Scientist: The target is a DUF1573 domain-containing protein from Bacteroidota.

Target sequence: MKKNLIFLLSFVLIGLCSYAQDQGKKVLTNVVNENSNQASFKFEKDEFDFGNLKQGESSTYEFKFTNEGSEPLVISKAEGSCGCTVPVYPKEPIMKGQTAIIKVTFNSTGKSGVQDKTVTITSNAKQNPMVLHMKGIVEKPSEPASTPGTTPK

Starting minibinder: SSAYEEALREFLEVLSRSAQYLSEEEIIELIQEFFREMAEAESAEDYEQVGVEMIKKVVIKALEKAKQQQ

Computed backbone of the complex, before any changes:
Amino acid sequence: MKKNLIFLLSFVLIGLCSYAQDQGKKVLTNVVNENSNQASFKFEKDEFDFGNLKQGESSTYEFKFTNEGSEPLVISKAEGSCGCTVPVYPKEPIMKGQTAIIKVTFNSTGKSGVQDKTVTITSNAKQNPMVLHMKGIVEKPSEPASTPGTTPK
Amino acid sequence: SSAYEEALREFLEVLSRSAQYLSEEEIIELIQEFFREMAEAESAEDYEQVGVEMIKKVVIKALEKAKQQQ
């Protein structure tokens, strides 16, 4: 007797599954309109101030969120506003009530002054797109011995 | 059975949210694939893994389809 009688009971339910497939399509259409069940980001913070960085330094922050929706949250893409800003995000669904992180690294090479870099997250959540911010100031290197190589004007 | 039922419930919830972006044929194929994969599964861990993979597949397909509509 292969796979116990439990598999045979599952095959009997396959006939009911054909009915459920048909009803499932109709139910799916109706349920889509309920926003309260949709996956939903709840971030502790949606921006991080890295303060002052010396040019060439990097800052990394872990943006923690909880899925406050009842449906699993799936992130399909996260993109920085520049190549200097690199997100790492969970590839697995974040189930109802679970906490996860999006790790963002800002590299200040070639940057100076006030920065506000973003990460745009594409998902099935209510907040789509979701935008995170890395903010701060990048300080130019101290002028060591290189006074201007040209005559100042 | 409990892992099976949870995986099925979560799959159907996600598929229902995603259905507005999918054709009837795509919905049927996703449902058939779910049950085919579940029929090959033998443990609670296997049921959970099938559920996770199928949920991800549904959402990614729906998001790609939604982007094409823009």

Every structure and every effect on binding here is computed rather than measured.

What happens with p.Glu42Asp, in a binder loop, together with p.Leu63Val in helix 3?

Colleague: The pair is predicted to weaken binding greatly. In the parent sequence, Leu63 rests against target Ser123, while Glu42 has no lasting contact. Both side chains get shorter, and the model can no longer place the binder reliably. Lost reach at position 63 is a plausible cause, but this variant does not separate the two mutations.

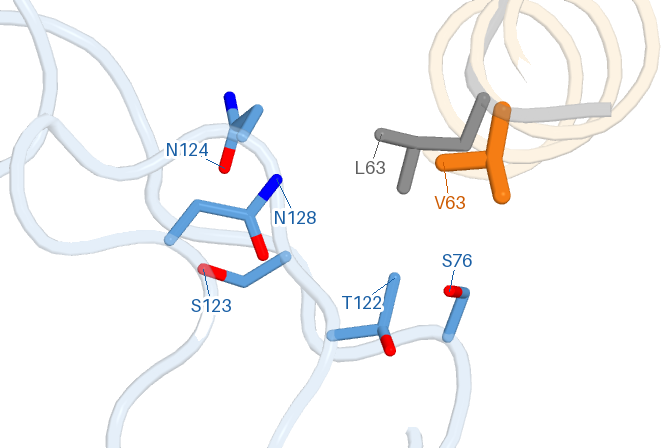
Binder p.Leu63Val overlaid on the parent pose, with the old side chain gray, the new one orange and target residues, including Ser123 and Asn124, blue. The close-ups each come from a single predicted structure, whose polar contacts are dashed; the text goes by what most predictions agree on, which may be fewer bonds.

Scientist: What about p.Val59Asp, in helix 3?

Colleague: Predicted binding is sharply reduced. Binder Val59 sits against target Val74 and Asn124, and with aspartate no convincing complex forms. The likely problem is that a charged group must give up water to lie beside a nonpolar valine.

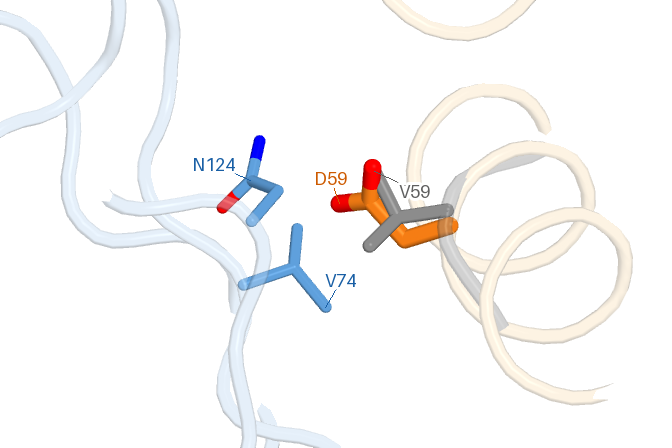
Binder p.Val59Asp laid onto the parent pose beside target Val74 and Asn124.

Scientist: And p.Leu63Arg, one turn along that helix?

Colleague: That variant is far less likely to bind, by the model. Leucine's fit against target Ser123 gives way to an uncertain placement of the whole binder. Arginine is longer and charged, and may be hard to accommodate there even though serine is polar.

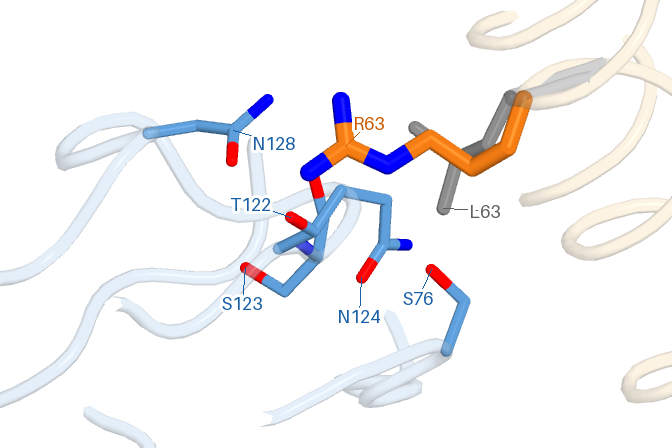
Binder p.Leu63Arg on the parent pose, with target Thr122, Ser123 and Asn124.

Scientist: How does a smaller side chain fare, with p.Leu63Thr?

Colleague: It is computed to be strongly unfavorable, with no dependable bound arrangement. Threonine could in principle hydrogen-bond to a serine, but it is short and branches next to the backbone, which suits a helix less well. It probably cannot reproduce leucine's packing against target Ser123.

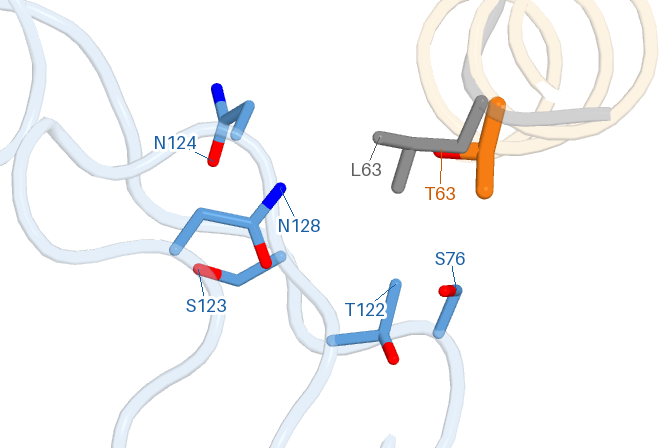
Binder p.Leu63Thr overlaid on the parent pose near target Ser76, Ser123 and Asn124.

Scientist: In helix 1, what comes of combining p.Val14Ala and p.Arg17Lys?

Colleague: Together they are predicted to weaken binding severely. Binder Val14 lies against target Pro72, and binder Arg17 lies along target Gln38 and Glu71, forming a salt bridge with the latter. The variant has no well-defined position on the target. Alanine removes nonpolar surface, and lysine keeps the charge but lacks arginine's flat, hydrogen-bonding tip. Either or both could matter.

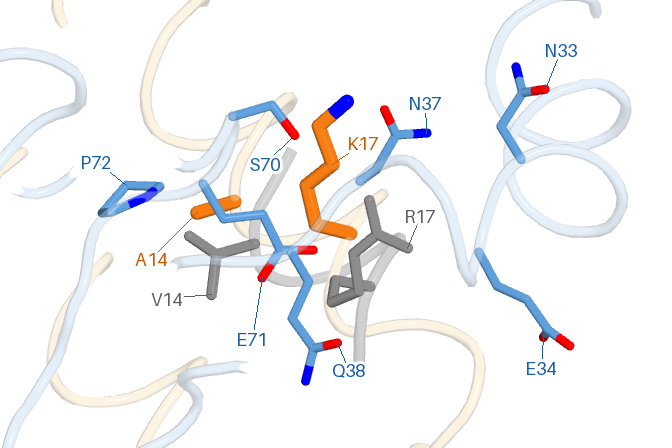
Binder p.Val14Ala and p.Arg17Lys, with target Gln38, Glu71 and Pro72.

Scientist: What does p.Arg17Gly do alone?

Colleague: Predicted binding is essentially unchanged. The arginine's packing and salt bridge disappear, but the binder shifts and the Gly17 backbone hydrogen-bonds to target Glu71. Binder Leu12, Ile31 and Leu63 also pick up contacts with target Val27, Gly24 and Thr122, respectively. These may offset the loss, so arginine appears dispensable in this altered pose. The parent sequence keeps Arg17.

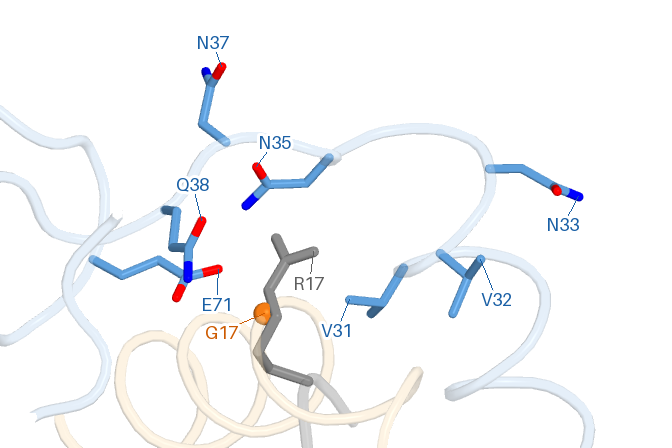
Binder p.Arg17Gly, with target Val31, Gln38 and Glu71.

Scientist: Back in helix 3, what is the effect of p.Leu63Ala?

Colleague: Predicted binding falls steeply, and the binder's position becomes unresolved. Alanine is an excellent helix former, so poor helix preference cannot explain all the results at this site. With arginine and threonine also disfavored, the simpler inference is that leucine's size and nonpolar shape suit the surface at target Ser123.

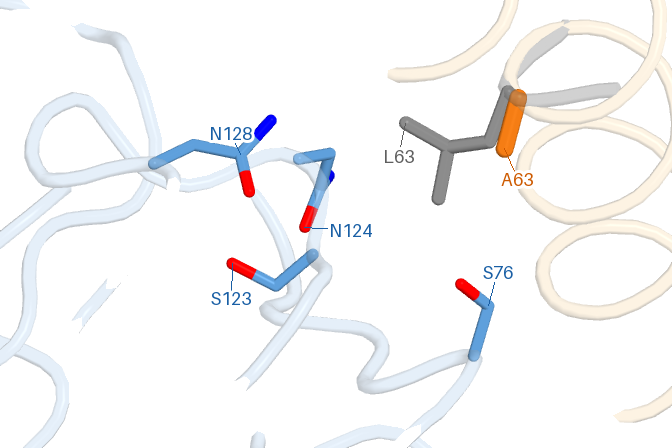
Binder p.Leu63Ala laid onto the parent pose, with target Ser123, Asn124 and Asn128.

Scientist: Suppose p.Arg17Lys is paired with p.Ile31Val, in helix 2?

Colleague: This variant is less likely to bind, by the model. Binder Ile31 has no persistent target contact in the parent sequence, whereas Arg17 engages target Gln38 and Glu71. The new complex is too uncertain to show whether lysine keeps the salt bridge. Two conservative mutations can thus carry a predicted cost, though neither is isolated here.

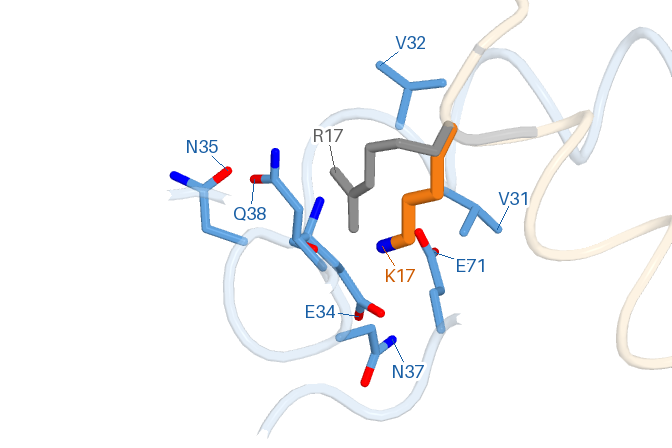
Binder p.Arg17Lys on the parent pose, near target Asn37, Gln38 and Glu71.

Scientist: And p.Glu42Trp, in the loop?

Colleague: It is computed to be unfavorable. Binder Glu42 makes no regular contact with the target, yet with tryptophan the model loses confidence in the binding mode. The contacts do not explain this result.

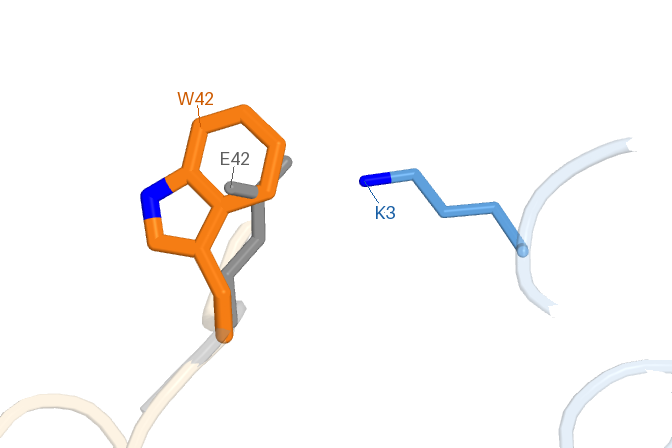
Binder p.Glu42Trp overlaid on the parent pose, with target Lys3.

Scientist: What follows from reversing a charge with p.Arg17Glu?

Colleague: Binding is predicted to be much weaker, and no reliable pose emerges. The mutation replaces the positive partner of target Glu71 with another negative charge. Since glycine is tolerated here, repulsion seems a better explanation than loss of the salt bridge alone.

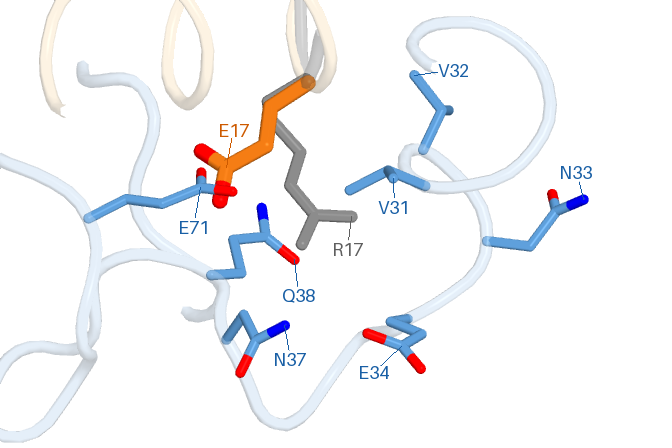
Binder p.Arg17Glu laid onto the parent pose beside target Gln38 and Glu71.

Scientist: How about p.Glu13Met with p.Ala19Phe, both in helix 1?

Colleague: The combination greatly reduces predicted binding. Binder Glu13 only grazes target Ser70 and Glu71, and binder Ala19 has no consistent partner. With large nonpolar side chains at both sites, the model cannot settle on a complex. Those sparse contacts offer no clear reason, and the effect belongs to the pair.

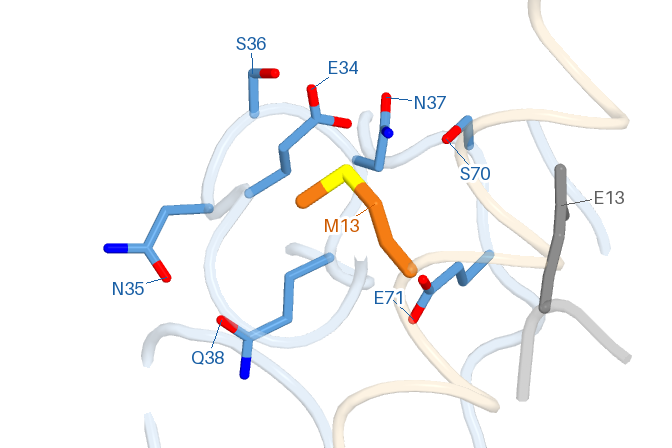
Binder p.Glu13Met on the parent pose, with target Ser36, Ser70 and Glu71.

Scientist: What does the model make of p.Leu15Ala, in the same helix?

Colleague: It is predicted to weaken binding. Binder Leu15 meets target Leu28 in a hydrophobic contact, and the alanine variant has no trustworthy placement. A lone methyl group probably cannot reach far enough to cover the target leucine.

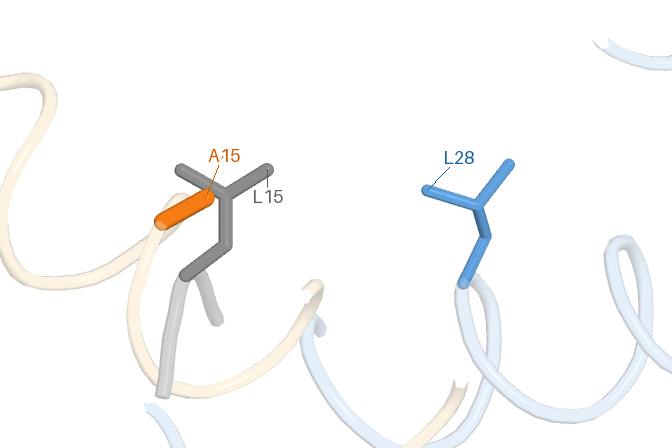
Binder p.Leu15Ala and target Leu28.

Scientist: And p.Val59Phe, in helix 3?

Colleague: By the model, it makes binding far less likely. Valine's packing against target Val74 and Asn124 is replaced by an ill-defined complex. Phenylalanine is also nonpolar, but its ring may crowd this spot. Taken with the aspartate result, this suggests the position needs a side chain that is both compact and nonpolar.

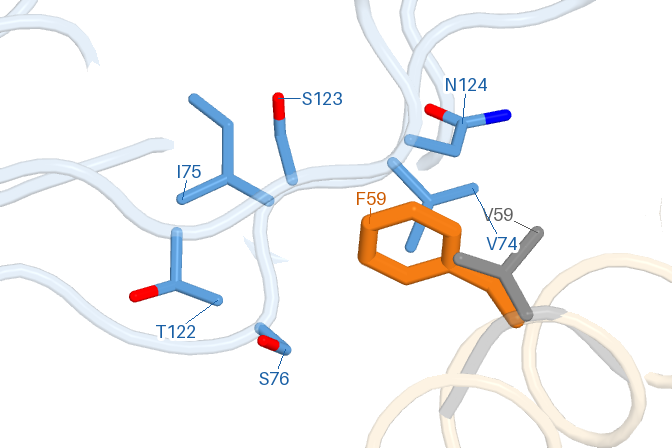
Binder p.Val59Phe overlaid on the parent pose, with target Val74, Ser123 and Asn124.

Scientist: What happens with p.Ser16Gly, in helix 1?

Colleague: Predicted binding is improved, and this variant becomes the parent sequence. Binder Ser16 presses against target Leu28, whereas glycine only brushes Leu28 and Val32. The binder shifts, and its Glu24 loses both packing and a salt bridge with target Lys25. Those losses do not account for a gain. Glycine usually costs helix stability, but removing the side chain may let the binder seat more comfortably.

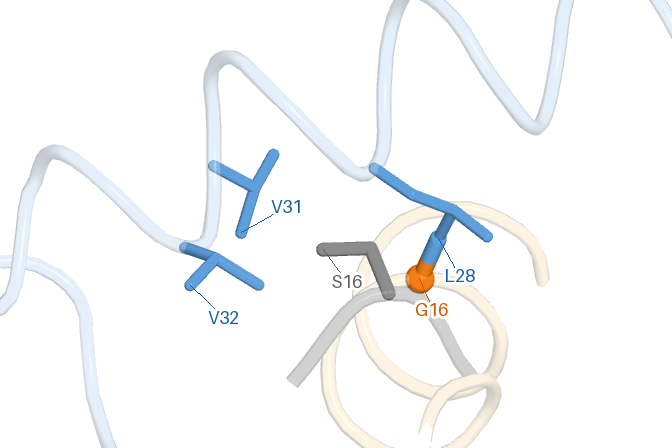
Binder p.Ser16Gly, with target Leu28, Val31 and Val32.

Scientist: On that background, what do p.Arg17Asn and p.Val59Tyr do together?

Colleague: They are computed to be highly unfavorable. In the new parent sequence, Arg17 hydrogen-bonds to the backbone of target Val31 as well as engaging Gln38 and Glu71, and binder Val59 still meets target Val74 and Asn124. The variant cannot be positioned with confidence. Asparagine is short and neutral, and tyrosine may be too bulky, as phenylalanine seems to be, but their shares are unknown.

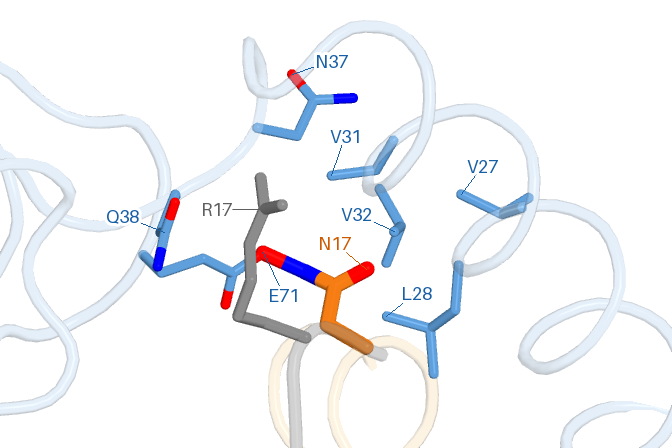
Binder p.Arg17Asn, with target Val31, Gln38 and Glu71.

Scientist: What about p.Glu13Ala, in helix 1?

Colleague: It is predicted to strengthen binding greatly, and joins Gly16 in the parent sequence. Binder Glu13 only skims target Val31, Ser70 and Glu71, while alanine nestles against Glu71. The pose adjusts, so that binder Arg17 hydrogen-bonds to the backbone of target Ser36 and binder Lys56 rests on target Pro93.

A reasonable inference is that removing a negative charge near target Glu71, with a small, helix-friendly replacement, allows a closer fit. Methionine also removes that charge, but it is larger and comes with p.Ala19Phe on a different parent sequence, so the comparison is not clean.

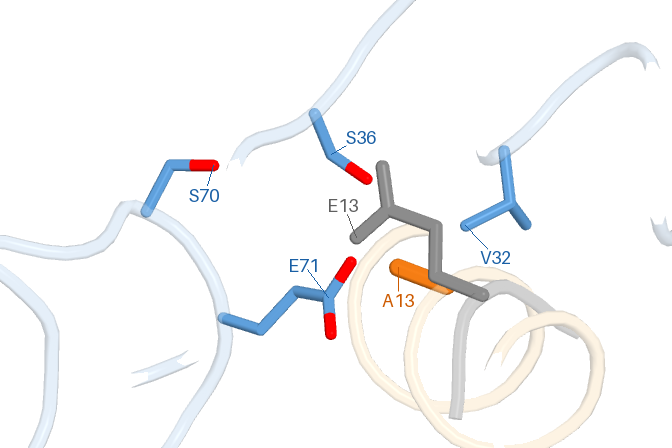
Binder p.Glu13Ala, with target Ser36, Ser70 and Glu71.

Scientist: How do p.Glu10Arg in helix 1 and p.Lys67Glu in helix 3 fare as a pair?

Colleague: The variant is more likely to bind, by the model, and both mutations are carried forward. Binder Arg10 keeps the contact that glutamate makes with target Pro72 and also reaches Met95. Binder Lys67 sits near the like charge of target Lys77, and Glu67 turns that into a salt bridge. Both the wider packing and the charge match could help, but neither can be credited separately.

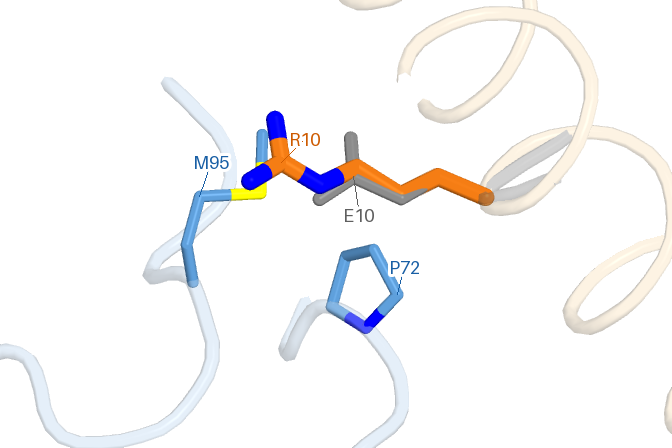
Binder p.Glu10Arg, with the old binder laid onto the new pose beside target Pro72 and Met95.

Scientist: What is the result of p.Phe35Tyr, in helix 2?

Colleague: Predicted binding is reduced, so Phe35 stays. Neither ring holds a stable contact with the target, but the pose moves: binder Arg10 comes off target Pro72, and binder Arg17 loses its hydrogen bond to the target Ser36 backbone. The added hydroxyl may act indirectly, by disturbing how the binder's helices fit together.

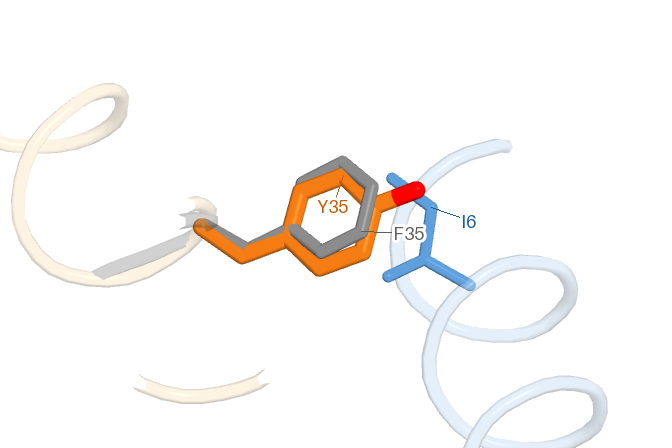
Binder p.Phe35Tyr, with the old binder overlaid on the new pose and target Ile6 drawn.

Scientist: And p.Lys56Leu, in helix 3?

Colleague: That mutation is predicted to weaken binding drastically and is not kept. Binder Lys56 lies against target Pro93 and hydrogen-bonds to the backbone of target Lys91. With leucine, no credible pose remains. Leucine offers nonpolar surface but is shorter and has no side-chain donor, so lysine's reach and polar tip probably matter.

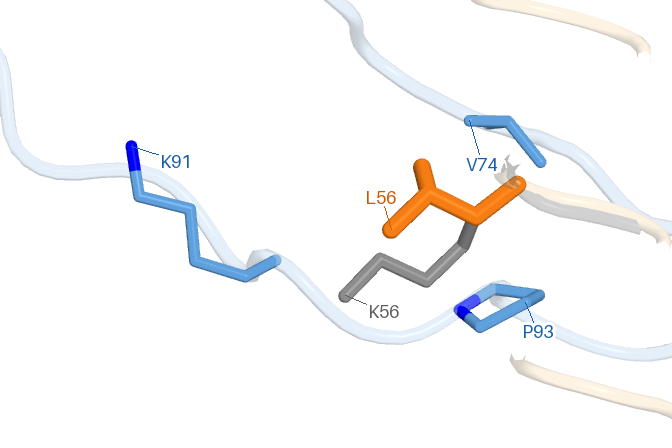
Binder p.Lys56Leu on the parent pose, with target Val74, Lys91 and Pro93.

Scientist: Which sequence comes out best overall?

Colleague: The one carrying p.Glu10Arg, p.Glu13Ala, p.Ser16Gly and p.Lys67Glu. Its predicted binding is greatly improved over the start, and its interface is modelled with confidence.

Its sequence is: SSAYEEALRRFLAVLGRSAQYLSEEEIIELIQEFFREMAEAESAEDYEQVGVEMIKKVVIKALEKAEQQQ

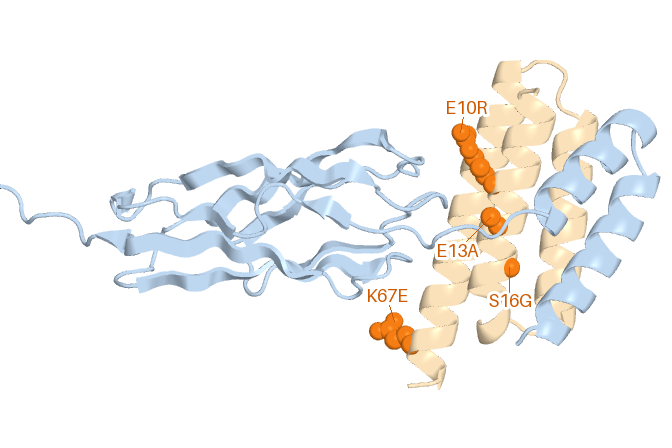
The whole final complex, with the target pale blue, the binder pale orange and side chains that differ from the start as orange spheres.

Scientist: So what does this target want from a binder?

Colleague: The predictions favor close nonpolar packing from helices 1 and 3, largely against target loops. Binder Val14 and Ile55 cover target Pro72, and binder Val52 and Ile55 cover target Pro93, although none of these is mutated alone. The evidence is firmer for a compact valine at binder position 59, against target Val74 and Asn124, and for leucine at 63, against target Ser123.

Around that patch, the model favors long side chains with suitable polar ends. Binder Lys56 spans target Pro93 and the Lys91 backbone, and binder Arg17 engages target Glu71, Gln38 and the Ser36 backbone, though glycine does about as well on the starting background, in a shifted pose. Binder Arg10, on target Pro72 and Met95, and binder Glu67, opposite target Lys77, are favored as a pair. Small residues are preferred at binder positions 13 and 16, namely alanine and glycine.

The predictions argue against negative charge at binder positions 13 or 17 near target Glu71, aspartate or an aromatic ring at 59, shorter or charged residues at 63, and leucine at 56. Trimming binder Leu15 is also unfavorable in the starting design. Even positions without a lasting target contact, such as binder Phe35 and Glu42, cannot be assumed free to change.